# Side-chain swaps in a minibinder against Alt a 1

Target, the major allergen Alt a 1 of Alternaria alternata: APLESRQDTASCPVTTEGDYVWKISEFYGRKPEGTYYNSLGFNIKATNGGTLDFTCSAQADKLEDHKWYSCGENSFMDFSFDSDRSGLLLKQKVSDDITYVATATLPNYCRAGGNGPKDFVCQGVADAYITLVTLPKSS

Starting design, a 70-residue minibinder: MEFTEEEREDIFEQLLIIVFIRAKREGRKFTREEIEKRAKKLLDILSSEYPEKFKRLYELVKKLDLRLEQ

Computed backbone of the complex, before any changes:
């Protein structure tokens, strides 16, 4: 057994199974001018044997890092994506008092997209796992 | 910088989430009011000092949290 593995685990714990642990995979994005995304998406899947399996995606002339986008009609989930660091924020408001939130980094690689010299397509290179937690109640 | 009111509200909510999740990972217990207070402070700093750094929000919050602990 490793003599010092506990410190690596404690500083960056990654939980891959649980009732509130979700797997994020199949990230895709397109940067038509090499800077901002005009399209991006990813899948979310339960890790507890449940049936949760859906796609979050957004399209616009220019997707903005500080804006919330809906994952889609049936999810009740919103996301925000930081295009510079590939940082994902998720929120799901289930009632006036209960909002679940999570954050993750979605590692990806971008290559030429073929529609001009600045066009890039980005694809996920690893799954990410998030643990949803409840925001403290608004007073 | 010229954030609209909608942009400020979106940024504020993102800061709330980031501040909360970082505090939870560090074992710190904040009330909602404390998280809001810190998020508002961070929003003011971002608006005035780092308008071009919005795209790196998570990393900037981490850096600013270290400064504020001094």
């Amino acid at each position: 057994a490793p003599l010092e593995s506990r410190q690596d685990t404690a500083s960056c714990p990654v939980t891959t199974e649980g009732d509130y642990v979700w797997k994020i995979s199949e990230f895709y994005g397109r940067k038509p001018e090499g800077t901002y995304y005009n399209s991006l998406g990813f899948n979310i899947k339960a890790t507890n044997g449940g049936t949760l399996d859906f796609t979050c995606s957004a399209q616009a002339d220019k997707l903005e890092d500080h804006k919330w986008y809906s994952c889609g009609e049936n999810s009740f989930m919103d996301f925000s994506f930081d295009s510079d660091r590939s940082g994902l924020l998720l929120k799901q408001k289930v009632s006036d008092d209960i909002t679940y939130v999570a954050t993750a980094t979605l590692p990806n690689y971008c290559r030429a997209g073929g529609n001009g010299p600045k066009d890039f397509v980005c694809q996920g290179v690893a799954d990410a796992y998030i643990t949803l937690v409840t925001l403290p109640k608004s007073s | 910088m010229e954030f609209t009111e909608e942009e400020r509200e979106d940024i504020f909510e993102q800061l709330l989430i980031i501040v909360f999740i970082r505090a939870k990972r560090e074992g710190r217990k904040f009330t909602r009011e404390e998280i809001e207070k810190r998020a508002k402070k961070l929003l003011d700093i971002l608006s005035s000092e780092y308008p071009e750094k919005f795209k790196r929000l998570y990393e900037l919050v981490k850096k600013l949290d270290l400064r504020l602990e001094q």

The site centred on target strands bearing W68, L89, V101 and T103, bordered by loops carrying H66, D84 and R85, and V133 to S138. The binder laid its first helix across the strands, while its second helix reached target P136. The start of its third helix and the preceding loop faced target D84 and R85.

All structures and binding effects were computed, not measured. Each variant was compared with the reference, the best design up to that point, and all swaps were in the binder.

## 1. Position 24

The first variant swapped K to V at position 24, where the first-helix lysine had rested against target V133. The prediction was essentially unchanged. Valine made no steady contact, suggesting that the lysine's contribution was small. The starting design remained the reference.

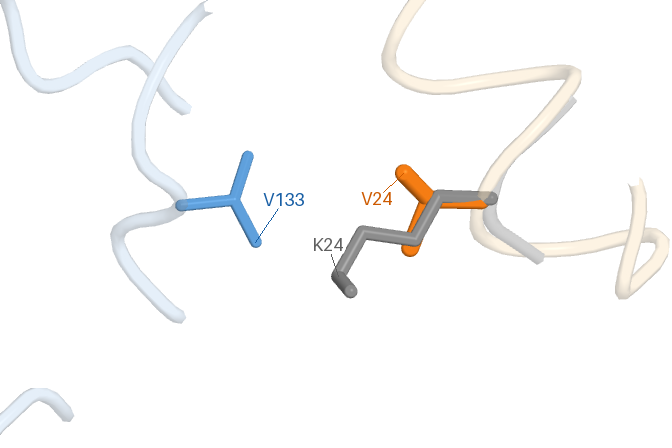
K to V at position 24 beside target V133, with the old side chain gray, the new one orange and the target blue. Only one of the repeated predictions is pictured each time, with dashes for its possible hydrogen bonds; a bond that most other predictions lack is treated as absent in the text.

## 2. Position 14

Q to L at position 14 replaced a first-helix glutamine that hydrogen-bonded to the target's H66 backbone and S80, and lay against its H66, W68 and L89. The variant came out far behind in the prediction and was dropped. No reliable bound arrangement emerged. Leucine's bulky, nonpolar fork may have fitted this partly polar spot poorly.

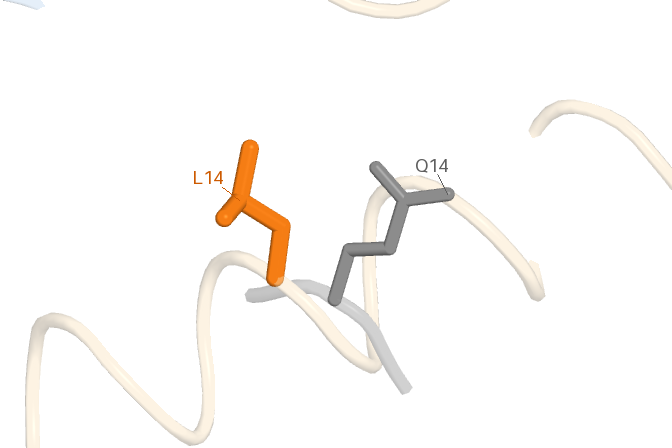
Q to L at position 14, with the old binder laid onto the new pose.

## 3. Position 14

Q to N at position 14 shortened the same hydrogen-bonding side chain by one carbon. The predicted effect was strongly positive, and this variant became the reference. Asparagine kept both hydrogen bonds and the same neighbours, while binder D10 gained a backbone hydrogen bond to target W68. The shorter amide may have seated the helix better, with less flexibility to lose.

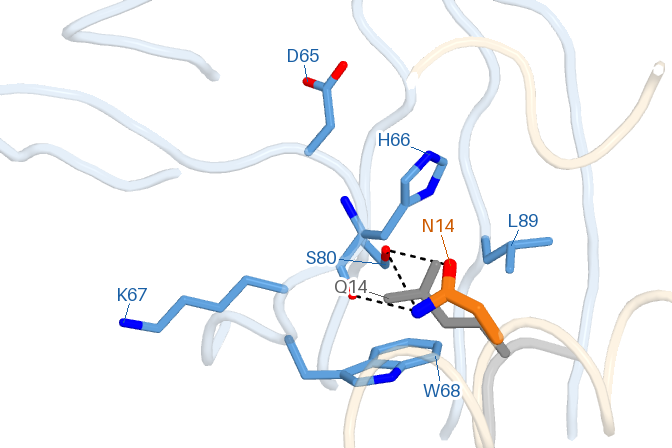
Q to N at position 14 among target H66, W68, S80 and L89.

## 4. Positions 14, 20, 27 and 56

This variant combined N to M at position 14, F to L at 20, G to T at 27 and R to N at 56. Binder N14 had made the bonds just described, and first-helix F20 had covered target V101 and V133 to P136. In the binder's loops, G27 had no steady partner and R56 formed a salt bridge with target D84.

The prediction stayed about level, and the swaps were not kept. Methionine lost the hydrogen bonds but nestled against target H66, K67, W68, S80 and L89, so a flexible chain may have compensated through packing. Leucine covered less of its patch, and the new asparagine touched target R85.

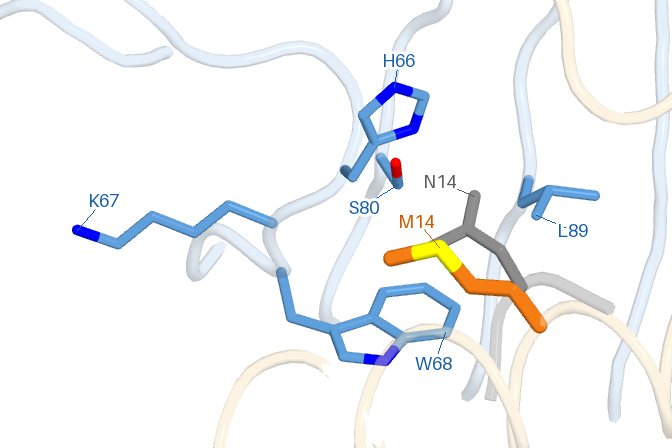
N to M at position 14 among target H66, K67, W68, S80 and L89.

## 5. Positions 56, 58 and 59

Around the start of the third helix came R to S at position 56, Y to L at 58 and E to D at 59. The arginine had paired with target D84, the tyrosine had touched target R85, and the glutamate had no steady contact in this reference.

The variant came out ahead in the prediction and became the reference. Serine hydrogen-bonded to target D82, leucine found no steady partner, and aspartate formed a salt bridge with target R85 despite lying near the like charge of target D84. Short polar groups plausibly suited this charged edge, though no swap was isolated.

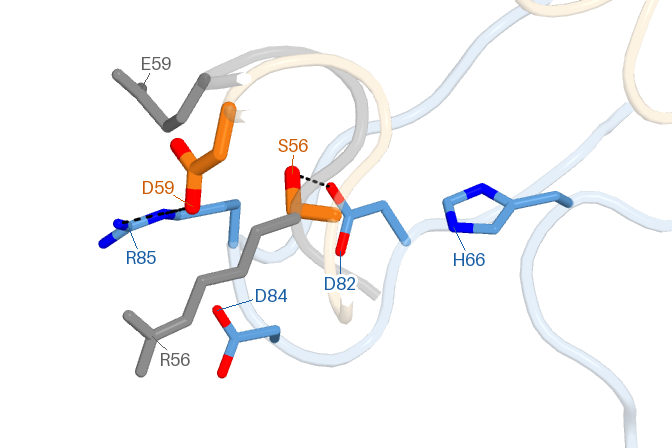
R to S at position 56 and E to D at 59, with target H66, D82, D84 and R85.

## 6. Positions 10, 21, 29 and 42

The swaps were D to Q at position 10, I to V at 21, K to D at 29 and L to I at 42. In the first helix, the aspartate had touched target K67 and W68, and the isoleucine target A102 and T103. The other two had no steady contacts.

The predicted effect was neutral, leaving the reference in place. Glutamine retained only target K67, while valine kept both neighbours, suggesting that a smaller nonpolar group sufficed there.

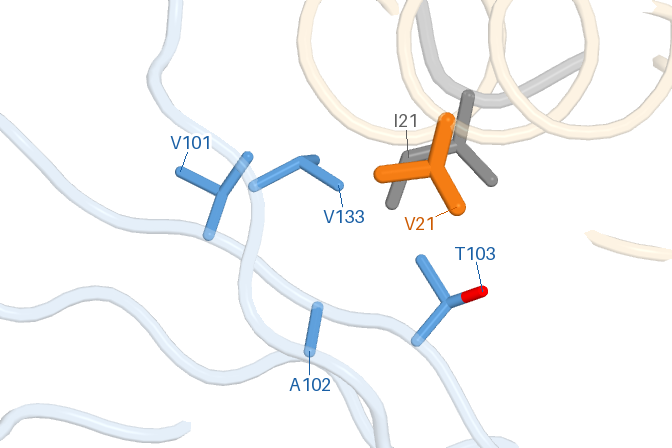
I to V at position 21 near target V101, A102, T103 and V133.

## 7. Positions 10, 12 and 17

D to Q at position 10 was joined by F to Y at 12 and I to V at 17, all in the first helix. The aspartate had adjoined target K67 and W68, the phenylalanine had no steady partner, and the isoleucine had sat on target W68, L89 and V101.

This variant came out slightly behind in the prediction and was set aside. Glutamine hydrogen-bonded to the target's W68 backbone, and tyrosine stayed off the interface. Valine kept the same neighbours but perhaps filled the hydrophobic patch less completely.

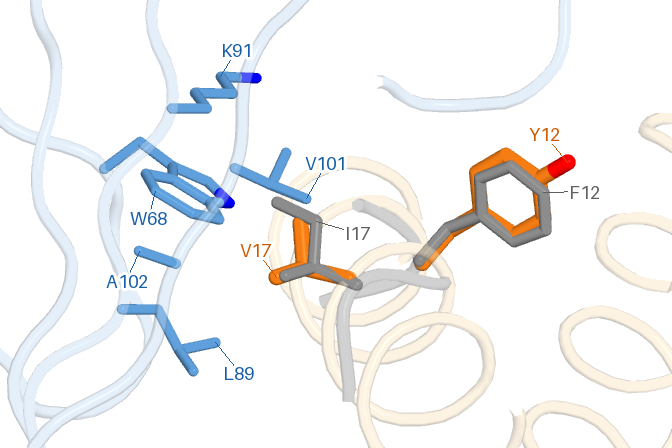
I to V at position 17 and F to Y at 12, with target W68, L89, K91 and V101.

## 8. Positions 20, 21 and 25

The first helix received F to Y at position 20, I to L at 21 and R to Y at 25. The phenylalanine had covered target V101 and V133 to P136, the isoleucine had met target A102 and T103, and the arginine had grazed the latter.

Little changed in the prediction, and the reference stood. Binder Y20 hydrogen-bonded to the target's T134 backbone but packed less widely, binder L21 added target V101, and binder Y25 only brushed the surface. Gains and losses may have cancelled.

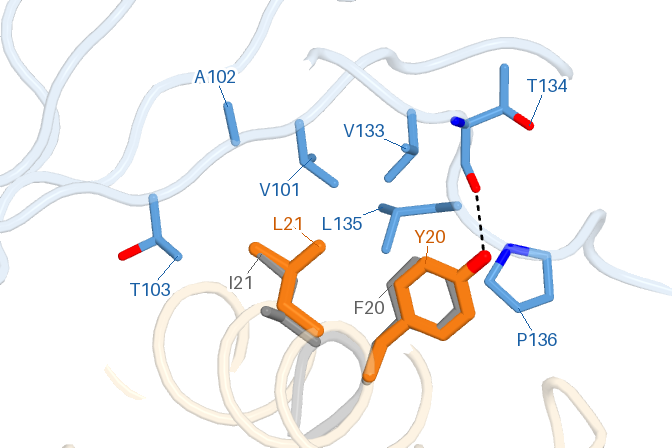
F to Y at position 20 and I to L at 21, with target V101 to T103 and V133 to P136.

## 9. Position 20

F to Y at position 20 was then made alone, adding a hydroxyl to the ring over target V101 and V133 to P136. The variant drew about level in the prediction and was not kept. Tyrosine bonded to the target's T134 backbone but lost target V101, apparently an even trade.

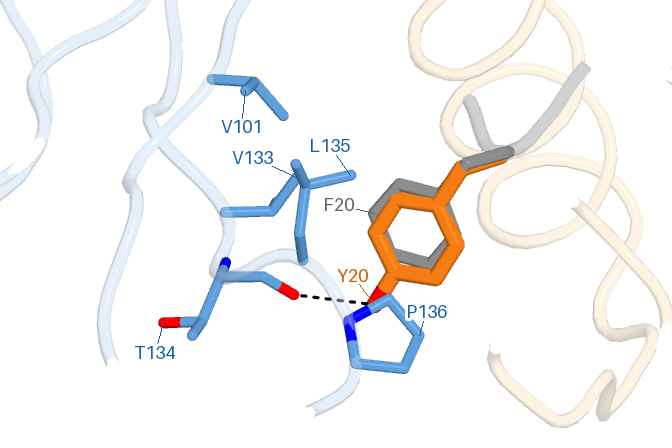
F to Y at position 20 against target V101 and V133 to P136.

## 10. Positions 20, 50 and 60

F to Y at position 20 came with Y to R at 50, in a loop, and L to V at 60, in the third helix. Only the phenylalanine had steadily touched the target. The predicted effect was again neutral, and the reference stayed. Binder Y20 repeated its backbone bond, while the other new residues remained out of contact, which probably explained their tolerance.

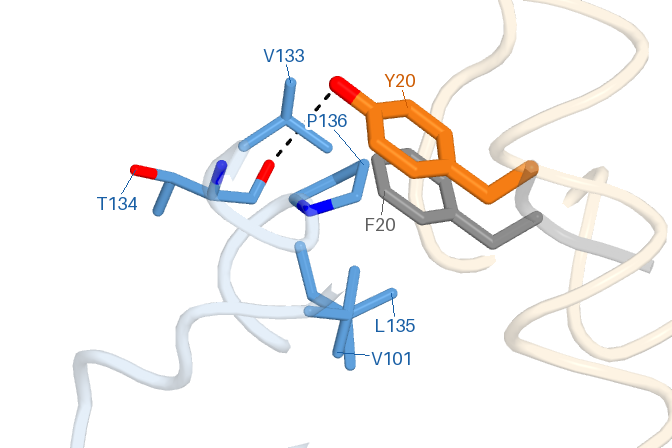
F to Y at position 20, with target V101 and V133 to P136.

## 11. Position 10

D to Q at position 10, on its own, removed a negative charge beside target K67 and W68. The prediction hardly moved, and the aspartate was retained. Glutamine touched both residues and hydrogen-bonded to the target's W68 backbone, so the charge appeared dispensable.

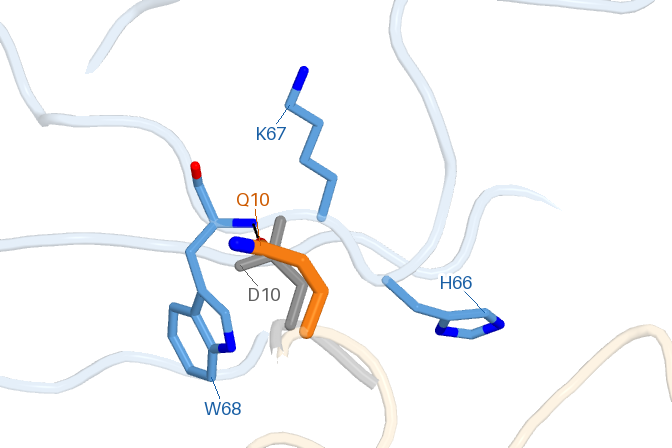
D to Q at position 10 beside target H66, K67 and W68.

## 12. Positions 4, 20, 21 and 35

This variant carried T to S at position 4, F to Y at 20, I to V at 21 and I to L at 35. The loop threonine had no steady contact. Binder F20 and I21 had covered target V101 to T103 and V133 to P136, and second-helix I35 had met target P136.

The predicted effect was slightly positive, making this the reference. Tyrosine gained its bond to the target's T134 backbone while keeping all the ring's neighbours. Valine touched only target T103, leucine kept target P136, and serine stayed clear. Elsewhere, binder L58 settled against target G87 and T103, and binder S56 exchanged its bond to target D82 for contact with target R85. The small gain may have reflected a joint adjustment of fit.

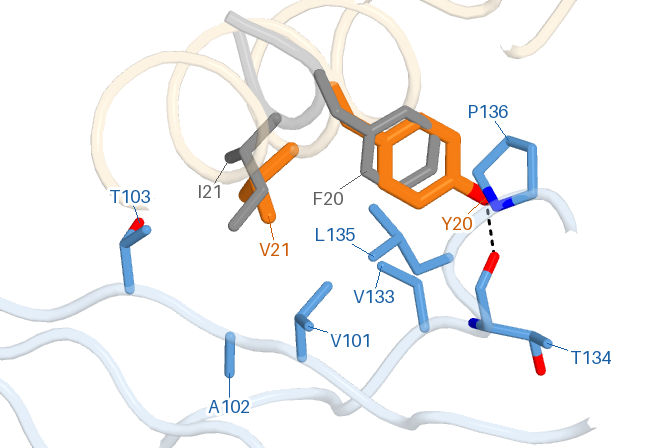
F to Y at position 20 and I to V at 21, with target V101 to T103 and V133 to P136.

## 13. Positions 10, 17 and 25

D to Q at position 10 and I to V at 17 were combined with R to K at 25. The aspartate had touched target K67 and W68, the isoleucine had sat on target W68, L89 and V101, and the arginine had skimmed target T103.

The variant came out behind in the prediction and was discarded. Glutamine added hydrogen bonding to target W68, valine kept the same partners, and lysine made only glancing contact. The contacts offered no clear explanation. Valine at 17 was a suspect, since both variants containing it fell behind, but it was never tested alone.

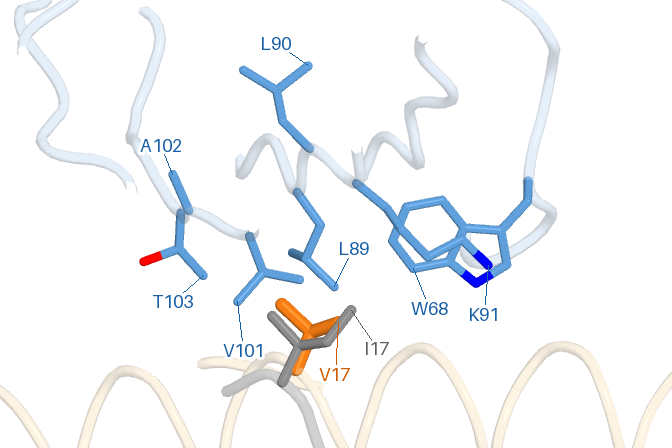
I to V at position 17 among target W68, L89, K91 and V101.

## 14. Positions 18, 20 and 21

The swaps, all in the first helix, were I to K at position 18, Y to S at 20 and V to I at 21. The isoleucine had touched target L89, the tyrosine target V101 and V133 to P136, and the valine target T103.

The predicted effect was strongly negative, and the reference was kept. Lysine still met target L89, serine merely grazed target L135, and isoleucine spanned target V101 to T103. Since earlier references had carried isoleucine at 21, the likelier causes were the lost ring, the charge against a nonpolar surface, or both.

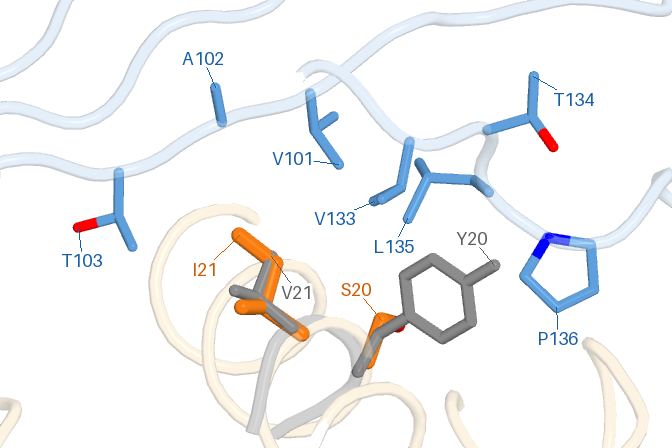
V to I at position 21 and Y to S at 20, with target V101 to T103 and V133 to P136.

## What the target wanted from a binder

Variant 12 was the best overall and came out far ahead of the start in the prediction: MEFSEEEREDIFENLLIIVYVRAKREGRKFTREELEKRAKKLLDILSSEYPEKFKSLLDLVKKLDLRLEQ

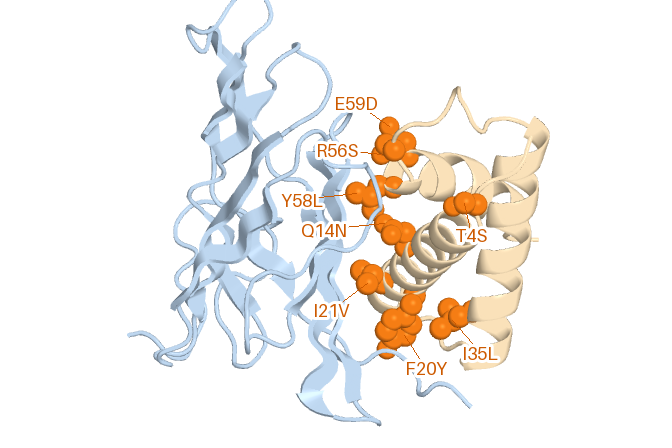
The final complex, with the target pale blue, the binder pale orange and side chains that differ from the start as orange spheres.

The predictions favored an interface carried by the binder's first helix. The clearest preference was for asparagine at position 14, a short amide bonding to the target's H66 backbone and S80. Around it, they favored isoleucine at 17 and 18 over the nonpolar patch around target L89, and a sizeable hydrophobic or aromatic side chain at 20 against target V133 to P136. Binder position 21 accepted valine, isoleucine or leucine, and position 10 aspartate or glutamine. By the target's D84 and R85 loop, binder S56, L58 and D59 were favored as a group.

The predictions argued most directly against leucine at binder position 14. On the weaker evidence of combined swaps, they also disfavored shrinking position 17, and pairing a charge at 18 with a small polar residue at 20.